# Side-chain changes in a minibinder against a GNAT acetyltransferase

The site on this bacterial GNAT-family acetyltransferase poses a mixed chemical problem. Exposed nonpolar side chains lie beside a loop with accessible backbone groups, and lysines and an arginine border both. A binder must cover the greasy surface while compensating any polar groups it takes out of water.

Target sequence: MFKENMHTKVGFEMNINKDDVTAPDVIALLQDHLKSMTLCSPPESIHALNTDRLRQPDVTLWSAREDGVLLGCGALKELNSRHGELKSMKTSPQHVRKGVAKRILHHIIEEAKRRGYQRLSLETGSVEAFLPARLLYEKAGFQYCEPFGDYNEDPNSLFMTLNMR

Starting minibinder, 85 residues: DDDDDSFLDDDEEEFFDALYKLLMKLAKKILKKHKKKGKDKSKSFQSLKLFMDSFQDYYDDFDDEDDLIKVFKLFMEIIVDVPNQ

Backbone model:
Amino acid sequence: MFKENMHTKVGFEMNINKDDVTAPDVIALLQDHLKSMTLCSPPESIHALNTDRLRQPDVTLWSAREDGVLLGCGALKELNSRHGELKSMKTSPQHVRKGVAKRILHHIIEEAKRRGYQRLSLETGSVEAFLPARLLYEKAGFQYCEPFGDYNEDPNSLFMTLNMR
Amino acid sequence: DDDDDSFLDDDEEEFFDALYKLLMKLAKKILKKHKKKGKDKSKSFQSLKLFMDSFQDYYDDFDDEDDLIKVFKLFMEIIVDVPNQ
Repeated sequence: MFKENMHTKVGFEMNINKDDVTAPDVIALLQDHLKSMTLCSPPESIHALNTDRLRQPDVTLWSAREDGVLLGCGALKELNSRHGELKSMKTSPQHVRKGVAKRILHHIIEEAKRRGYQRLSLETGSVEAFLPARLLYEKAGFQYCEPFGDYNEDPNSLFMTLNMR
Repeated sequence: DDDDDSFLDDDEEEFFDALYKLLMKLAKKILKKHKKKGKDKSKSFQSLKLFMDSFQDYYDDFDDEDDLIKVFKLFMEIIVDVPNQ
């Protein structure tokens, strides 16, 4: 007997939409993300995008909401016509057991496929504090890789990639 | 069925949610105490704060007991390290 492999433990439907980075709750969440990165890494190792950069045409931000409440966000930056970069993954501190990061990641992976990208890559911190993020990406099929795009080798950074097609 | 079997049952979810809340509350108290002492730039303080932010981002997405145990073990190790700095 074959069972469907996707279940959610939610009472209401989560909506993931493109975001223009103007709502105060989105801006606050992104500012908290940036502050966290500046506290734990040298300036040259911080690659998080500020809100002005997130509004540029080569970057698309999505926010996840349920009944108007912001649950999280994530971004896709186009590196070239065949290669995208996952950026700015952040979730709200409220715990709803809805798999928000996984849902946003899946949405962005599907968008990367729709755009015809061959690869979706990311940079993440190498310190133990980033273990939760790295476990999420590993379970989604990302594999460790060499620096991509304009990145250089950095002891504070790990790089991961998902090959599509 | 395999994905259903990998989900935590209700009792396990309740246990881990309680543990998460307790450790986050303890960590917040430790950070506040160390901030009052001007130790908010120490390596251990920053590591704990970063871990809390990271775990908070992804805790809701964990559905594998082994991964949760691994992350909780690391959380407790980091918490214990802060008073020793």

All structures and outcomes here are computed rather than measured, with each effect drawn from a comparison of predicted interfaces. Every round makes its changes to the running best binder, initially the starting design.

## Round 1: F51L

Binder Phe51, in helix 2, rests against target Ala129 and Pro132. The calculation is essentially indifferent to leucine here, and Phe51 stays. Leucine reaches the same partners, suggesting that this contact does not require an aromatic ring.

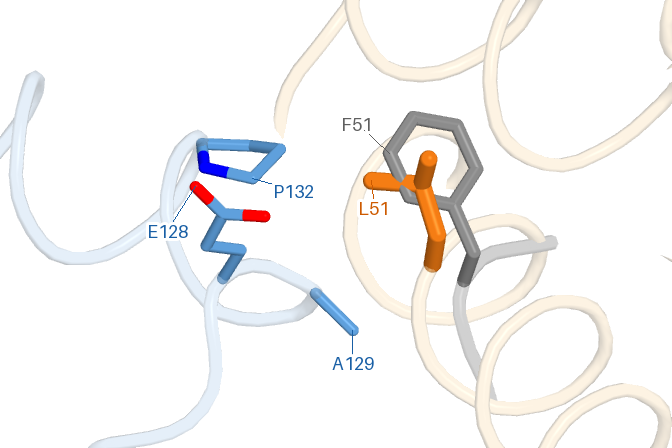
F51L beside target Glu128, Ala129 and Pro132, with the old side chain gray, the new one orange and target residues blue. Here and below, any dashes link polar atoms that lie close in one sampled model; the text counts only contacts that most of the models share.

## Round 2: F62L and V71L

Binder Phe62, in the loop after helix 2, touches target Pro132 and Leu135 and hydrogen-bonds through its backbone to Arg97. Binder Val71, in helix 3, meets target Leu131. The pair is predicted to bind better, and both changes enter the running best.

Leu62 keeps the backbone bond but gives up the packing, while Leu71 spans target Leu131, Pro132 and Leu135. Helix 3 may cover this patch better than the loop does, although neither change is tested alone.

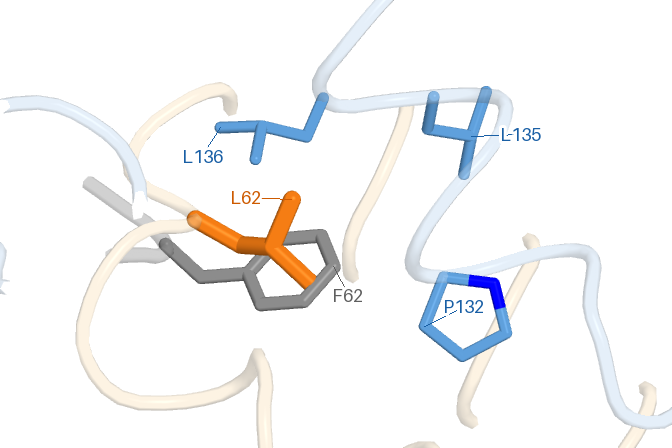
F62L with target Pro132, Leu135 and Leu136.

## Round 3: L71R

Binder Leu71 now covers target Leu131, Pro132 and Leu135. Arginine is strongly disfavored by the calculation and is discarded. No reliable bound arrangement emerges, plausibly because a charged group would have to shed water against a nonpolar patch.

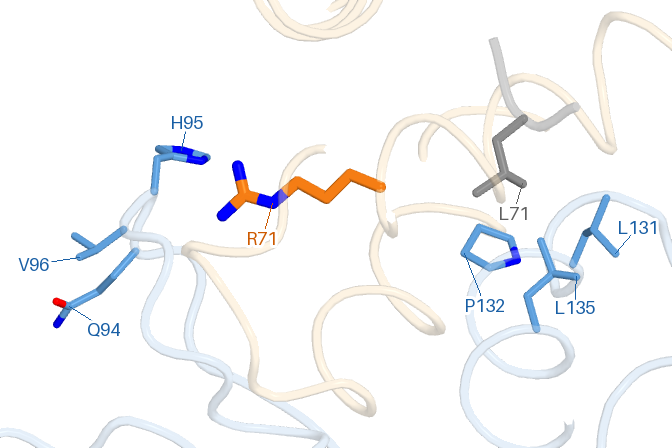
L71R, laid onto the earlier design's pose, with target Leu131, Pro132 and Leu135.

## Round 4: Y59E

In the running best, Tyr59 of helix 2 only grazes target Arg97. Glutamate brings a predicted loss, so tyrosine remains. Glu59 brushes target His95 and Arg97 without forming a salt bridge, and binder Leu62 loses its backbone bond to that arginine. A nearby opposite charge seems insufficient to make an acid useful.

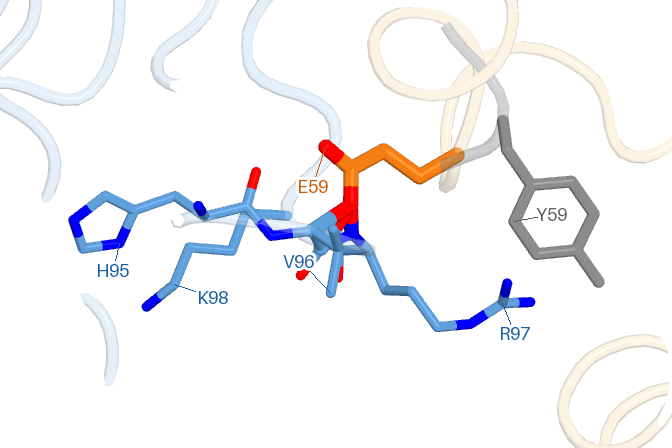
Y59E with target His95, Val96, Arg97 and Lys98.

## Round 5: Q56E, D64T and L71F

Binder Gln56 lies against target Pro93, the binder's loop residue Asp64 pairs with target Lys139, and Leu71 covers the nonpolar patch. Together the changes are expected to reduce affinity sharply, and none is kept. The model cannot place this variant with confidence. A lost charge pair or crowding by the ring could contribute, but the causes cannot be separated.

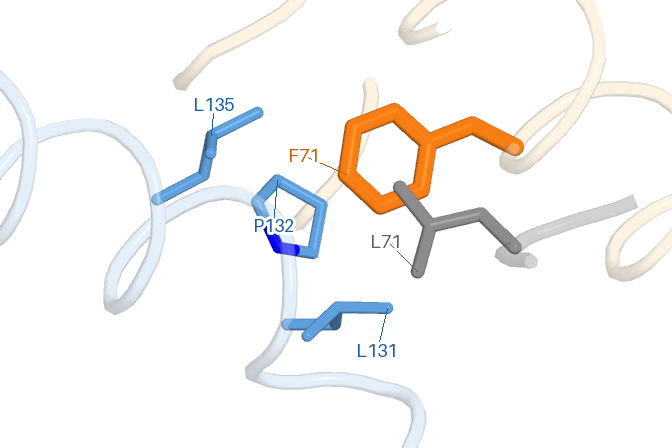
L71F with target Leu131, Pro132 and Leu135.

## Round 6: F55Y

Binder Phe55, in helix 2, leans on target Pro132. Tyrosine is predicted to destabilize the complex and is dropped. It still meets the proline, and binder Leu62 even gains nonpolar contacts, so the contacts do not explain the loss. The added hydroxyl may be costly to bury.

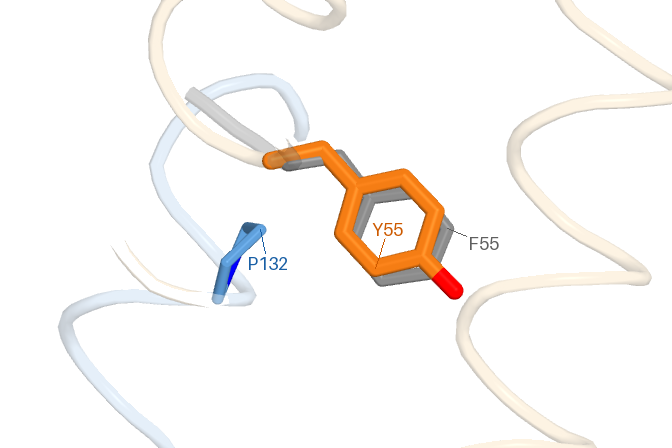
F55Y beside target Pro132.

## Round 7: S54A, D57T and L71F

Binder Ser54 hydrogen-bonds to the backbone of target Ala129. Its helix 2 neighbor Asp57 forms a salt bridge with target Lys90 and a backbone bond to Thr91, while binder Leu71 sits on the nonpolar patch. The result is a large predicted loss, leaving the running best unchanged.

Ala54 touches target Phe130 but lacks the hydrogen bond. Thr57 keeps its backbone bond without the salt bridge, and Phe71 retains leucine's partners. Binder Lys35 also approaches the like-charged target Lys35. Poorer polar pairing is a plausible cause, though no single change can be blamed.

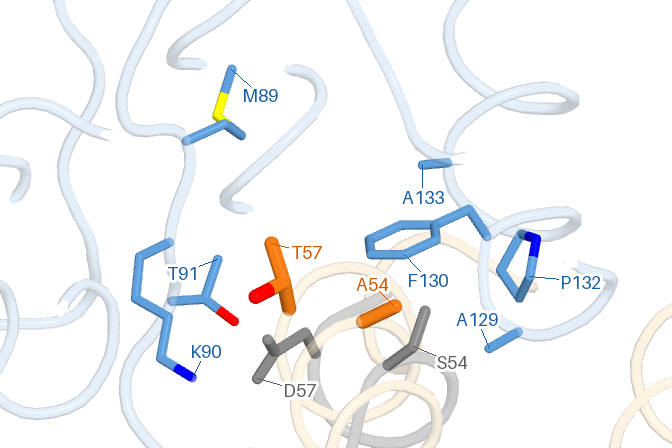
D57T and S54A with target Met89, Lys90, Thr91, Ala129 and Phe130.

## Round 8: L50I, D64N and L71I

Binder Leu50, in helix 2, nestles against target Cys40, Ala129 and Phe130. Binder Asp64 pairs with target Lys139, and Leu71 spans the nonpolar patch. This variant is predicted to bind worse and is set aside. Ile50 keeps the same partners, but Asn64 makes no lasting contact and Ile71 misses target Leu131. Either lost interaction could matter.

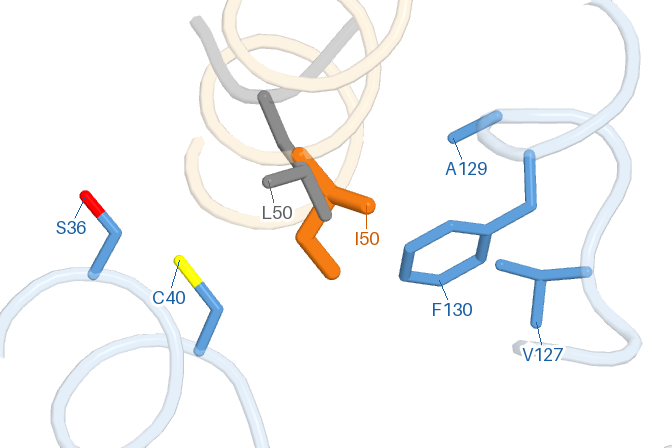
L50I with target Cys40, Ala129 and Phe130.

## Round 9: F55Y and D64H

Binder Phe55 contacts target Pro132, and binder Asp64 forms its salt bridge with target Lys139. The calculation disfavors the pair, so neither is adopted. Both new side chains touch the old partners, but the salt bridge disappears. Because F55Y is already disfavored alone, the cost of histidine remains uncertain.

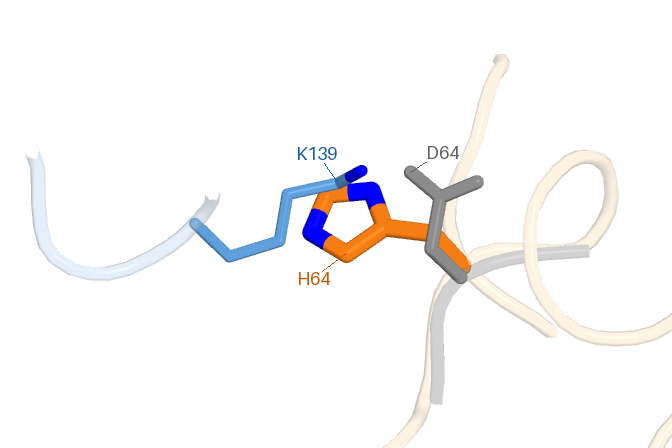
D64H beside target Lys139.

## Round 10: F55R, D61Q and L71K

Binder Asp61, at the end of helix 2, hydrogen-bonds to the backbone of target Val100, Ala101 and Lys102. Binder Phe55 and Leu71 both touch target Pro132. The combination is predicted to destabilize the complex severely and goes no further.

No dependable pose is found. Aspartate suits the exposed amides at the start of a target helix, which neutral, longer glutamine may fit poorly. The two new positive charges facing nonpolar surface offer another explanation.

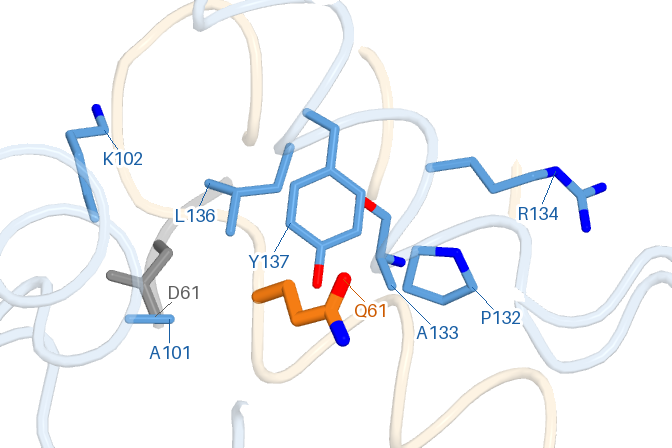
D61Q, laid onto the earlier design's pose, with target Ala101, Lys102 and Leu136.

## Round 11: Y58K and D67Y

Binder Tyr58 lies among target Ala101, Pro132, Ala133 and Leu136. Binder Asp67, in helix 3, touches target Leu135 and pairs with Lys139. A steep drop in affinity is predicted, and the running best stands. The binding geometry is too uncertain to interpret, but removing both aromatic packing and a charge pair is likely to be costly.

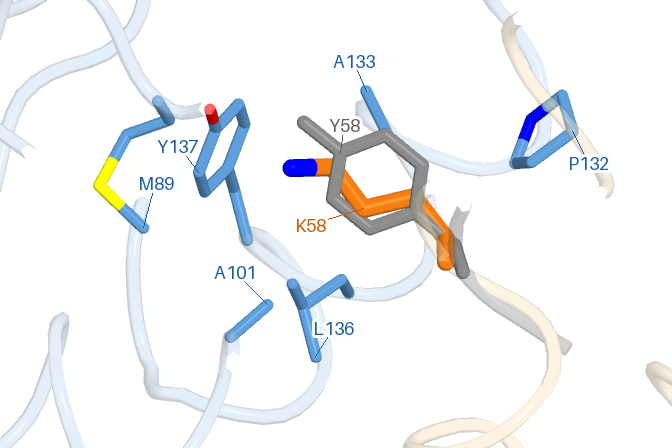
Y58K with target Ala101, Pro132, Ala133 and Leu136.

## Round 12: L50Y, F51Y and Y58F

Binder Leu50 meets target Cys40, Ala129 and Phe130, while binder Phe51 and Tyr58 share target Pro132. The calculation heavily disfavors these changes, and all are discarded. Each new ring keeps its predecessor's partners, leaving the result unexplained by contacts. Extra bulk or the redistribution of hydroxyl groups may be responsible.

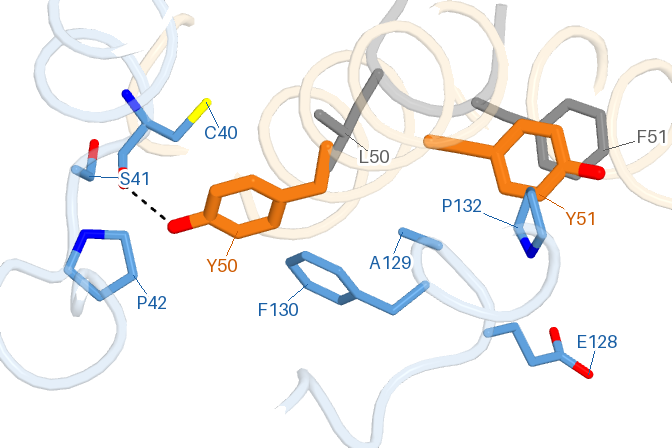
L50Y and F51Y with target Cys40, Ala129, Phe130 and Pro132.

## Round 13: S54N

Binder Ser54 makes a hydrogen bond to the backbone of target Ala129. Asparagine is expected to enhance affinity and joins the running best. Asn54 fits against target Ala129, Phe130 and Pro132 and bonds instead to the backbone of Ala133. The longer side chain appears to fill more space while still finding a polar partner.

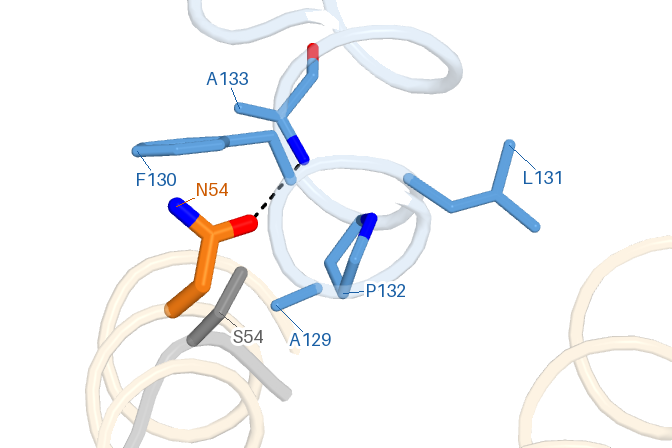
S54N with target Ala129, Phe130, Pro132 and Ala133.

## Round 14: Q46K, S47N and D60G

Binder Gln46 skims target Leu39 and Cys40, and binder Ser47 skims target Cys40 and Ala129. Farther along helix 2, Asp60 hydrogen-bonds to the backbone of target Val96 and Arg97. The three changes give a predicted gain and are carried forward.

Lys46 and Asn47 remain peripheral, while Gly60 bonds backbone to backbone with target Gly99. Binder Asp17 loses a salt bridge to target Arg97. Glycine may let the main chains approach more closely, although its contribution is not isolated.

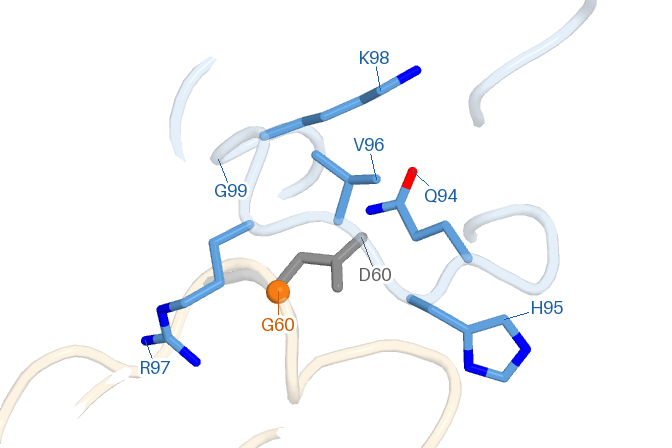
D60G with target Val96, Arg97, Lys98 and Gly99.

## Round 15: D53H and D67E

Binder Asp53, in helix 2, hydrogen-bonds to target Ser36, and binder Asp67 engages target Leu135 and Lys139. Binding is predicted to worsen, so both aspartates stay. Glu67 preserves the salt bridge, but His53 touches the serine without bonding to it. Binder Asn54 also switches its bond from target Ala133 to Ala129. These altered hydrogen bonds may underlie the loss.

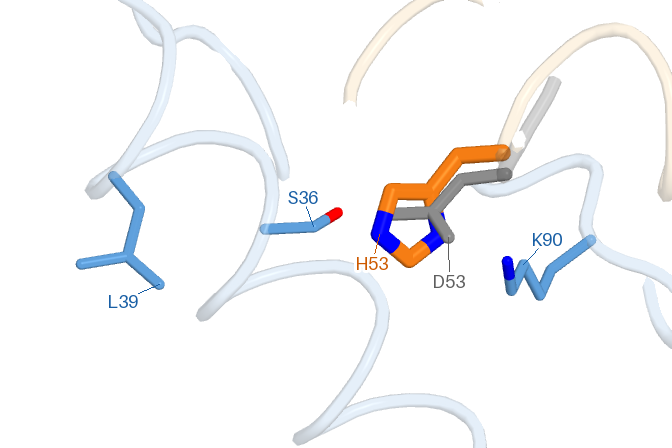
D53H with target Ser36, Leu39 and Lys90.

## What the predictions favor

The best design overall carries Q46K, S47N, S54N, D60G, F62L and V71L. It is predicted to bind far better than the start, with a confidently modelled interface.

Final sequence: DDDDDSFLDDDEEEFFDALYKLLMKLAKKILKKHKKKGKDKSKSFKNLKLFMDNFQDYYGDLDDEDDLIKLFKLFMEIIVDVPNQ

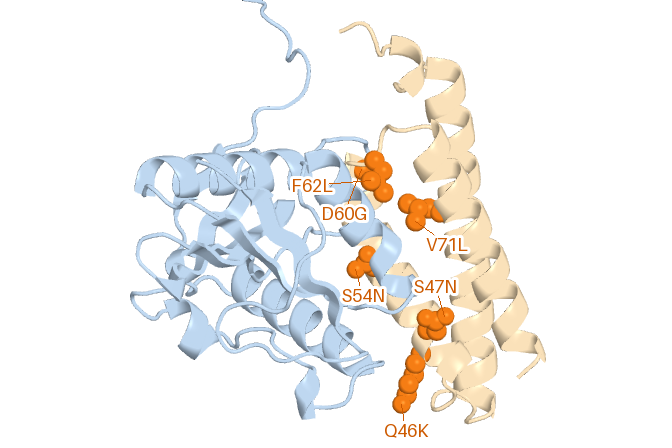
The final complex, with the target pale blue, the binder pale orange and side chains that differ from the start as orange spheres.

The predictions favor nonpolar cover over the target surface from Ala129 to Leu136, supplied by binder Leu50, Phe51, Phe55, Tyr58 and Leu71. Position 51 tolerates leucine, whereas position 55 prefers phenylalanine to tyrosine. Within this cluster, asparagine at binder position 54 combines packing with a bond to the target backbone, and is the only gain traced to a single change.

Along the target's loop and the start of the following helix, the favored binder offers Gly60 and Asp61 to backbone groups. Its aspartates at 53, 57 and 63 meet target Ser36, Lys90 and Lys102 respectively, and those at 64 and 67 share target Lys139. Support for these choices comes from modelled contacts and combined changes.

The calculations argue against arginine at binder position 71 and glutamate at 59. Less directly, they discourage charges elsewhere in the nonpolar cluster, added bulk at 50 or 71, and removal of the paired aspartates.